Nanobody mutants against Immunity protein 10

The site on Immunity protein 10, from Micromonosporaceae, posed a mixed chemical problem. Its strands exposed small and branched hydrophobic side chains, while the surrounding loops and a helix carried many acids. A binder had to cover the greasy surface without stranding those charges away from water or a partner. All structures and binding effects here were predicted, not measured, and could be mistaken.

Target: MPIEFVAHVTGVDDEDCLVAGIAERADGTGRALIFQAGQEPPDDQDVRLGLDTYCLVTENHGTAYGCVRELTIDGDRLHLEVSADALDDLGLTDTAIRVRLAVPPASIEVLRDHLGRILIYGRADARPAVLRL

Starting nanobody: EVQLVESGGGLVQPGRSLTLSCAASGFAIWLFDVGWYRQAPGKQRELVAAIVLGVIKYADSVKGRFTISRDNAKNSIYLQMNSLRPEDTALYYCARQDPRRRPSGKIYWGQGTQVTVSS

Backbone model:
Amino acid sequence: MPIEFVAHVTGVDDEDCLVAGIAERADGTGRALIFQAGQEPPDDQDVRLGLDTYCLVTENHGTAYGCVRELTIDGDRLHLEVSADALDDLGLTDTAIRVRLAVPPASIEVLRDHLGRILIYGRADARPAVLRL
Amino acid sequence: EVQLVESGGGLVQPGRSLTLSCAASGFAIWLFDVGWYRQAPGKQRELVAAIVLGVIKYADSVKGRFTISRDNAKNSIYLQMNSLRPEDTALYYCARQDPRRRPSGKIYWGQGTQVTVSS
């Protein structure tokens, strides 16, 4: 059964790293998805440590690298599919996640921009098979 | 610019309590790993408590006595320190970790606030 929630908060940061966050509530309770990537190509240490892709962090501090198979945003609806191998690391019960973005359209556009940059970061084989922003 | 400003340190007797505050600016704390570290004279800086999204971590030496919390609306984190001991004496720092969690990643530090626990 797909995981579903309504996001009342989004945020981005691009000062030293690329960050895009989607959360149910501003106080940190509820569901959260935070996508992170570098702005410089991965170096040798990043590769050795498996940090040569974007990563996804969930509200339970679950973290998985290069785990996004599909991400689409259609209007205010976001659909995320993660690899089954990442479920335990992310603390998720299903690979399919659907989010209604209850935020201003301008915030959704900023989110689209950052996600498009984050999800192509690093190894090409970690890029989502479907990315429609 | 990223800034972290600690406050609330002081001189207290053993068994008493203090609350430390850290005001962050230049970034939204909910998007990042934030926490408290401390450094006693002649020792290396060590983790005290951290908030990583919805997960809270504590050093073994402070579990049950210290509580970390955050207020996203005020963009601030707090450290409630109860049952203070002389070995808690240290300079306490607020920090934001590298979002990509690299060992060599940049960490943003505050200036620190001194906590001294003595009779």

Numbering runs sequentially along each chain, with no antibody scheme, and residues are the nanobody's unless assigned to the target. Each mutant was compared with the incumbent, the best design up to then.

R96I+R100G likely disfavored complex formation, by a large predicted margin. In CDR3, R96 had formed a salt bridge with target D16, while R100 lay against target A37 and hydrogen-bonded to target Y65 and Y121. The mutant could not be placed reliably. Losing two cations beside an acidic surface was a plausible cause, though neither could be blamed alone.

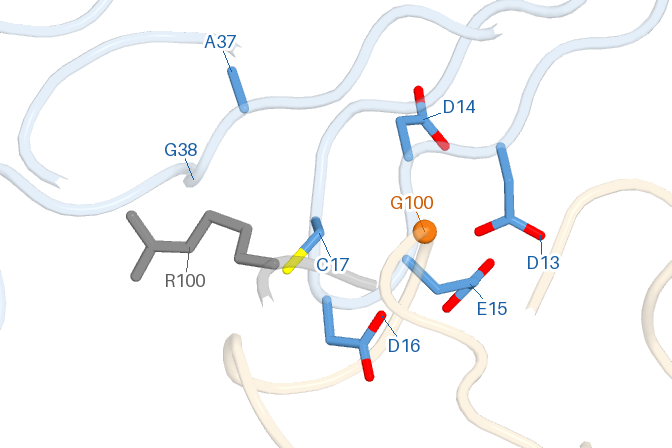
R100G overlaid on the earlier pose near target D16, A37 and G38, with the old side chain gray, the new residue orange and target residues blue. These views use one predicted model apiece and draw its polar contacts as dashes; the text follows the consensus of the predictions, so the two can differ.

With D98N+R101G, predicted binding improved, and this mutant became the incumbent. D98 had only grazed target C17, whereas N98 settled against target Q36. R101 had made marginal contacts, and G101 made no lasting ones. R102 lost its salt bridge to target D46, so shedding an acid and a poorly engaged arginine may have outweighed that cost.

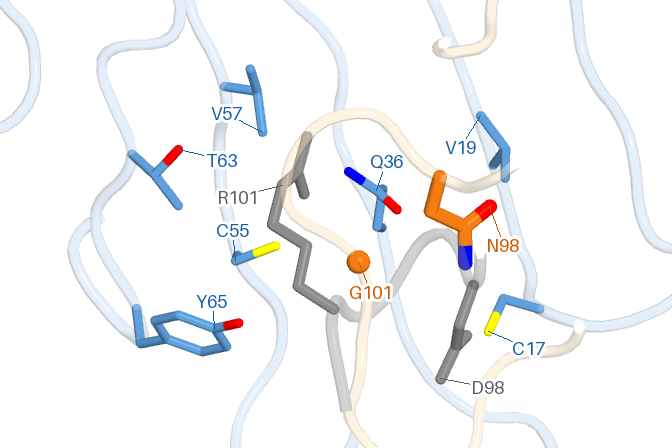
D98N+R101G with target C17, Q36, V57 and T63.

Should F32V be adopted, the model indicated, the target would be held far more weakly. F32 in CDR1 had covered target D13 and V19, and valine, probably too short, held neither.

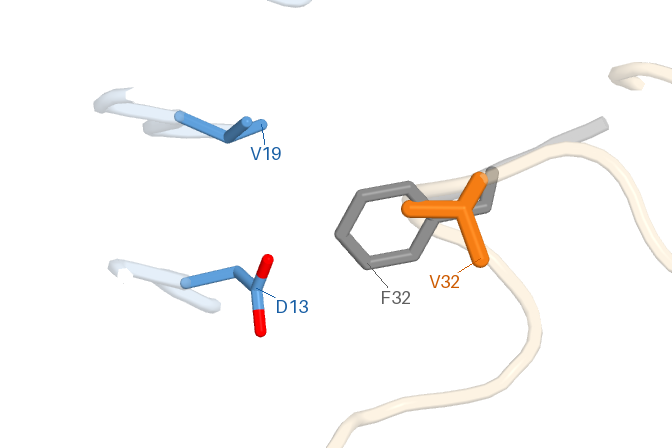
F32V with target D13 and V19.

P99L appeared to improve modelled binding and was carried forward. Proline had merely brushed the target strands. Leucine packed against target I34 and V57 and made a backbone hydrogen bond to target Q36. It presumably helped both by reaching the hydrophobic patch and by freeing the CDR3 backbone from proline's ring.

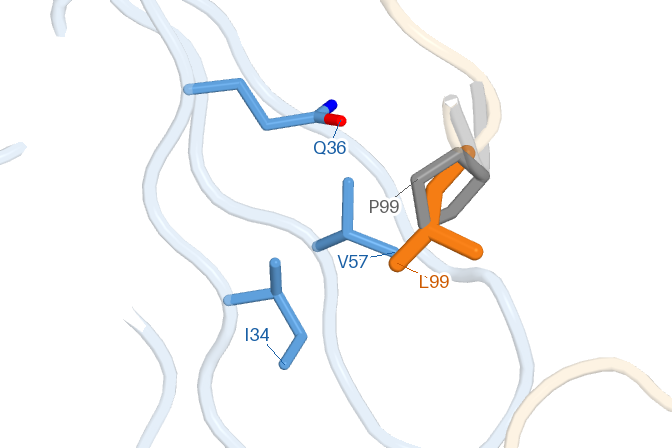
P99L with target I34, Q36 and V57.

The R102P+P103F mutant performed far worse than the incumbent in the prediction. R102 had rested on target C17, Q36 and A37 and bonded to the backbone of target T53, while P103 skimmed target L51. Neither replacement found a steady partner, and backbone bonds to target H61 and Y65 disappeared elsewhere, suggesting a displaced loop.

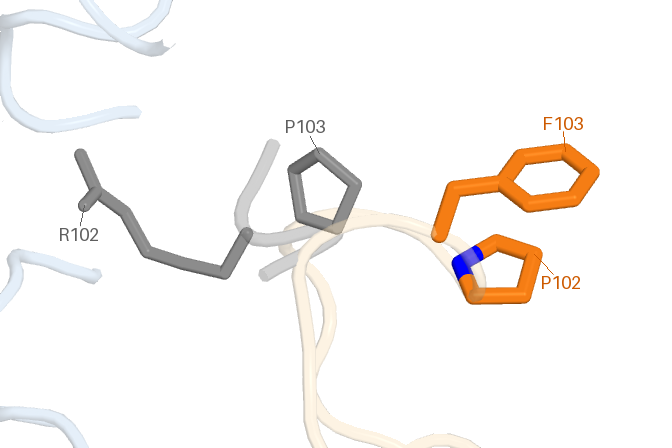
R102P+P103F, with the old binder overlaid on the new pose and no target residue near enough to draw.

V52A gave a gain in predicted affinity and was kept. Either side chain at this CDR2 position lay against target H61, with the same backbone hydrogen bond, so the local contacts did not explain the gain. R100 newly engaged target H61, perhaps because alanine left more room.

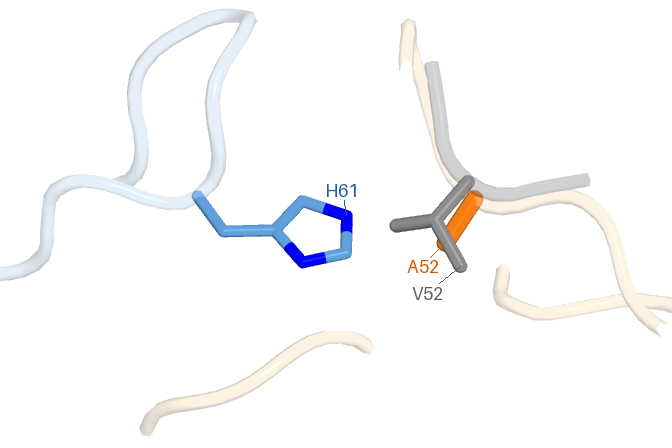
V52A with target H61.

W30I was predicted to disfavor complex formation. The CDR1 tryptophan had spread across target V9, T10, G21, I22, A23 and I34, but isoleucine reached only target V9 and A26. Glycine and alanine leave a low stretch on a sheet, which a broad indole probably covered better.

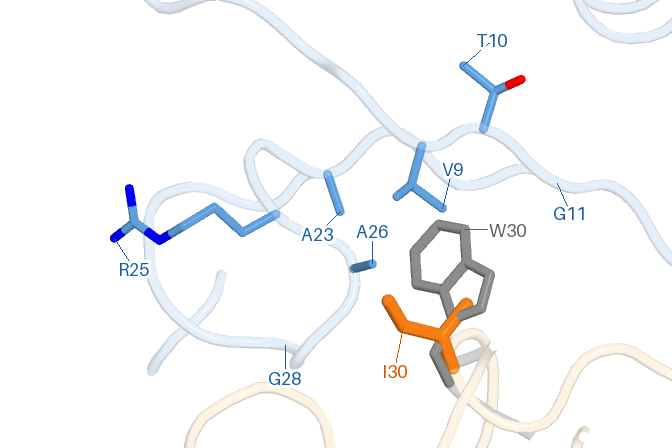
W30I with target V9, T10, A23 and A26.

For R100H+G101F, computed binding persisted about unchanged, and the incumbent stayed. R100 had bonded to target Q36 and H61; histidine kept a bond to the latter and lay on target V57 and T63. F101 added packing from target C17 to Y65, including target Q36, A37 and C55, where glycine had offered only a backbone bond. The extra contact brought no evident benefit.

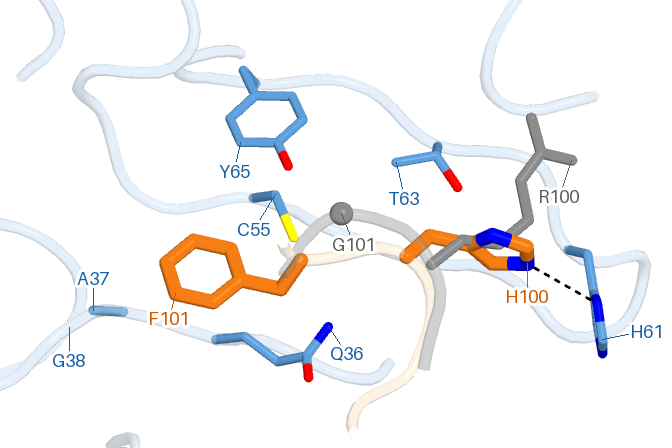
R100H+G101F with target Q36, C55, H61 and Y65.

Were L53I+Y108R adopted, the target was expected to be held more weakly. In CDR2, I53 kept target I34 and E59 but traded target H61 for V57, and neighboring A52 lost its backbone bond. At the end of CDR3, R108 replaced tyrosine's packing on target E15 with a salt bridge to target D16. The added charge pairing apparently did not offset the losses.

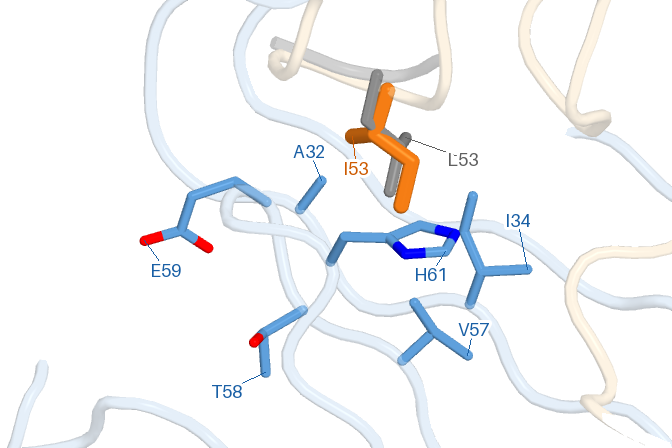
L53I with target I34, V57, E59 and H61.

L99G+R102G appeared to impair predicted binding severely. L99 had sat on target I34 and R102 on target C17, Q36 and C55, whereas the glycines scarcely met the surface. Besides removing packing, they probably made CDR3 floppier and costlier to order.

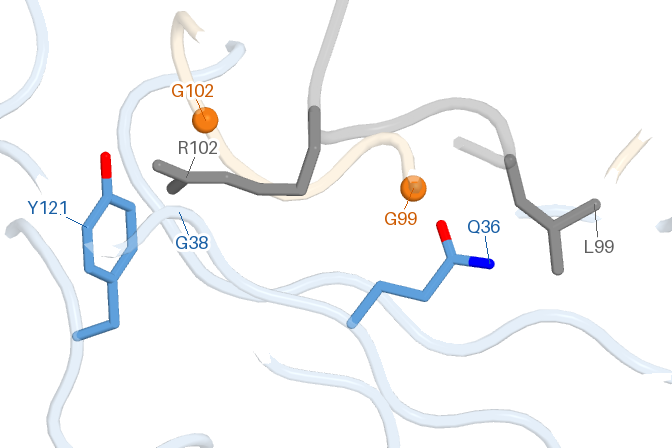
L99G+R102G near target Q36, G38 and Y121, with the old binder overlaid on the new pose.

Against the target, A52E+R102M performed worse than the incumbent in the model. E52 still contacted target H61, though without alanine's backbone bond, and M102 retained arginine's packing and added target A37. The contacts explained little, but adding an acid while removing a cation may have been unfavorable against so acidic a site.

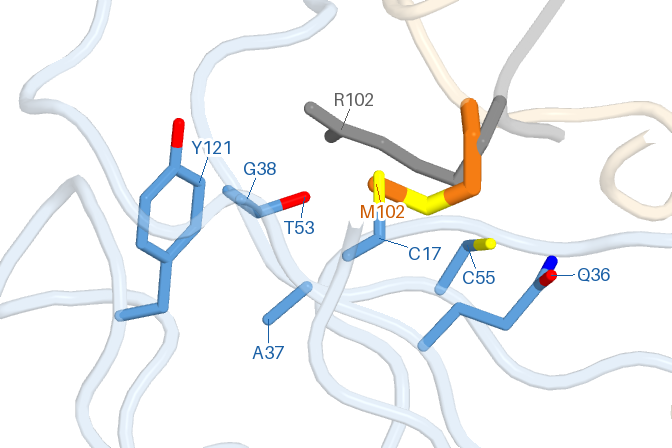
R102M with target C17, Q36, A37 and C55.

F32M gave essentially no change in predicted affinity and was not retained. Methionine kept the contact with target D13 while losing target V19. A long, flexible side chain could apparently stand in for the ring.

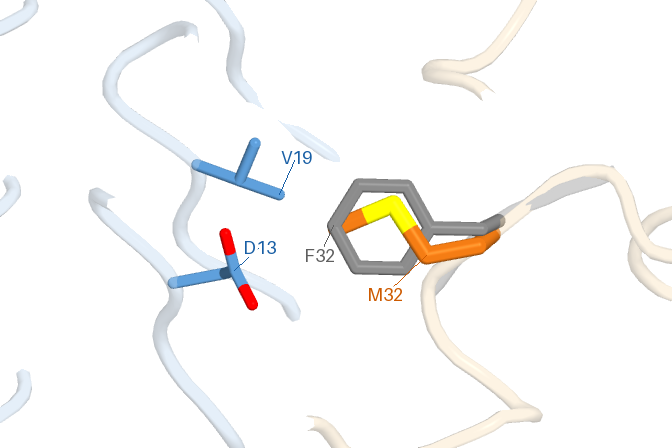
F32M with target D13 and V19.

F32V, tried again on the present incumbent, likely disfavored complex formation, once more by a large computed margin. Valine lost target V19 and hardly reached target D13. Set beside methionine, this suggested that reach mattered more here than aromaticity.

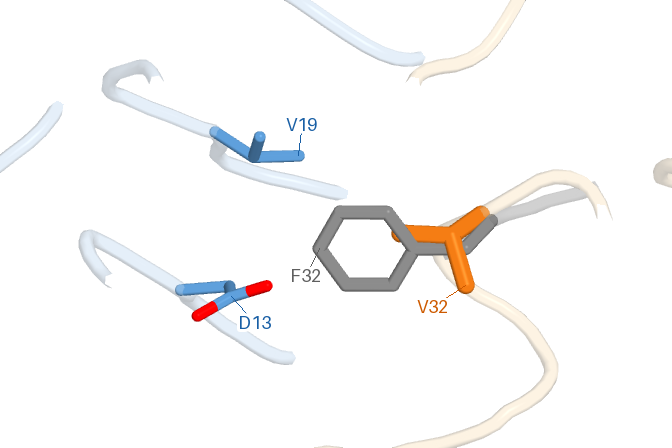
F32V beside target D13 and V19.

With G54Q+G101P, predicted binding improved, giving a new incumbent. Q54 preserved glycine's backbone-to-backbone bond with target E59, packed on that residue, and hydrogen-bonded to the backbone of target G28 and G30. An amide is well suited to such exposed loop peptide groups. P101 gave up the backbone bond to target Y65 and made no stable contact, but may have stiffened CDR3, so the credit could not be divided.

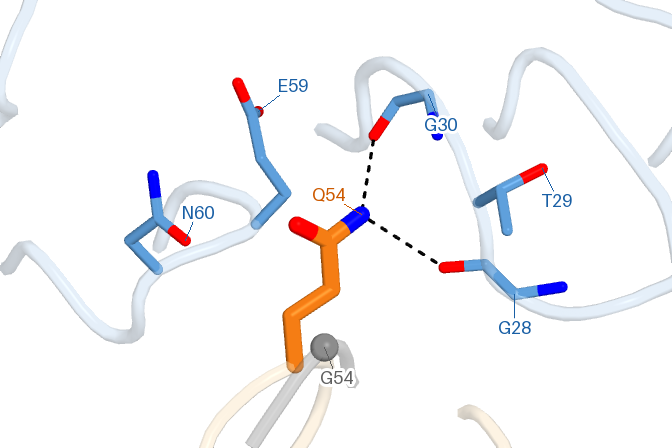
G54Q with target G28, G30 and E59.

Should R100M+G105I be adopted, the target was predicted to be held about equally tightly, so the incumbent stood. M100 retained arginine's backbone bond to target Q36 and its packing on target C55 and T63, adding target Y65. I105 leaned on target D16, which glycine had only skimmed. The charge at position 100 seemed dispensable in this setting.

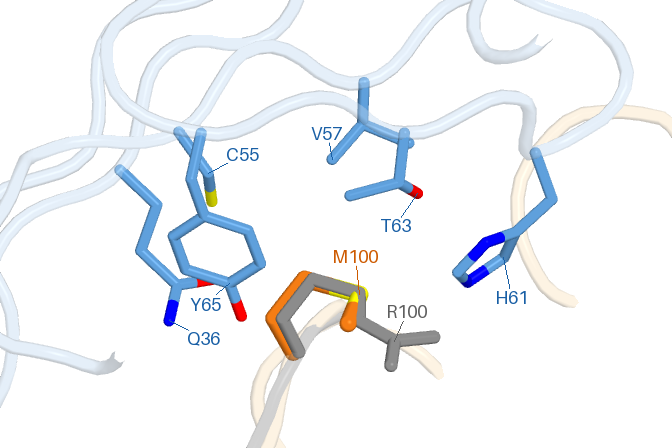
R100M with target Q36, C55, T63 and Y65.

R100V+P103F appeared to have no appreciable effect on modelled binding and was set aside. V100 kept the backbone bond to target Q36 and the contact with target C55. F103 extended proline's footprint on target A37, G38 and Y121 to a patch including target T53, Y54 and Y65. Losses elsewhere, among them the L99 bond to target Q36, may have cancelled any benefit.

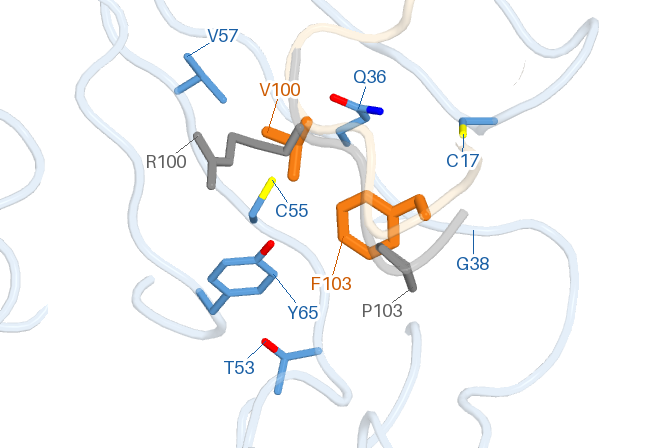
R100V+P103F with target Q36, G38, T53, C55 and Y65.

The best design overall carried V52A+G54Q+D98N+P99L+R101P, position 101 having passed through glycine. It was predicted to bind far better than the start, with a confidently modelled interface.

Final nanobody: EVQLVESGGGLVQPGRSLTLSCAASGFAIWLFDVGWYRQAPGKQRELVAAIALQVIKYADSVKGRFTISRDNAKNSIYLQMNSLRPEDTALYYCARQNLRPRPSGKIYWGQGTQVTVSS

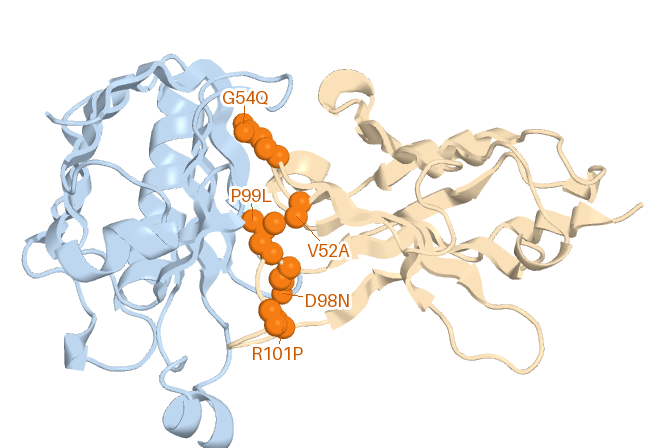
The final complex, with the target pale blue, the binder pale orange and side chains differing from the start as orange spheres.

The predictions favored hydrophobic side chains with enough reach to cover the target strands: tryptophan at 30 over target G21 and A23, phenylalanine or methionine at 32 against target D13, and leucine at 99, alongside L53, on target I34 and V57. Beside target H61, they preferred alanine to valine at 52. Amides at 54 and 98 and proline at 101 belonged to favored pairs, though none was tested alone.

Along the acidic rim, the best model paired R96 with target D13 and R102 with target D43 and D46. Every mutant that replaced either arginine fared worse, always with a second mutation present, whereas position 100 tolerated histidine, methionine or valine, each making a backbone hydrogen bond. The predictions argued against short branched residues at 30 and 32, stripping CDR3's contacting side chains to glycine, and probably added negative charge. They gave no reward for extra contact alone.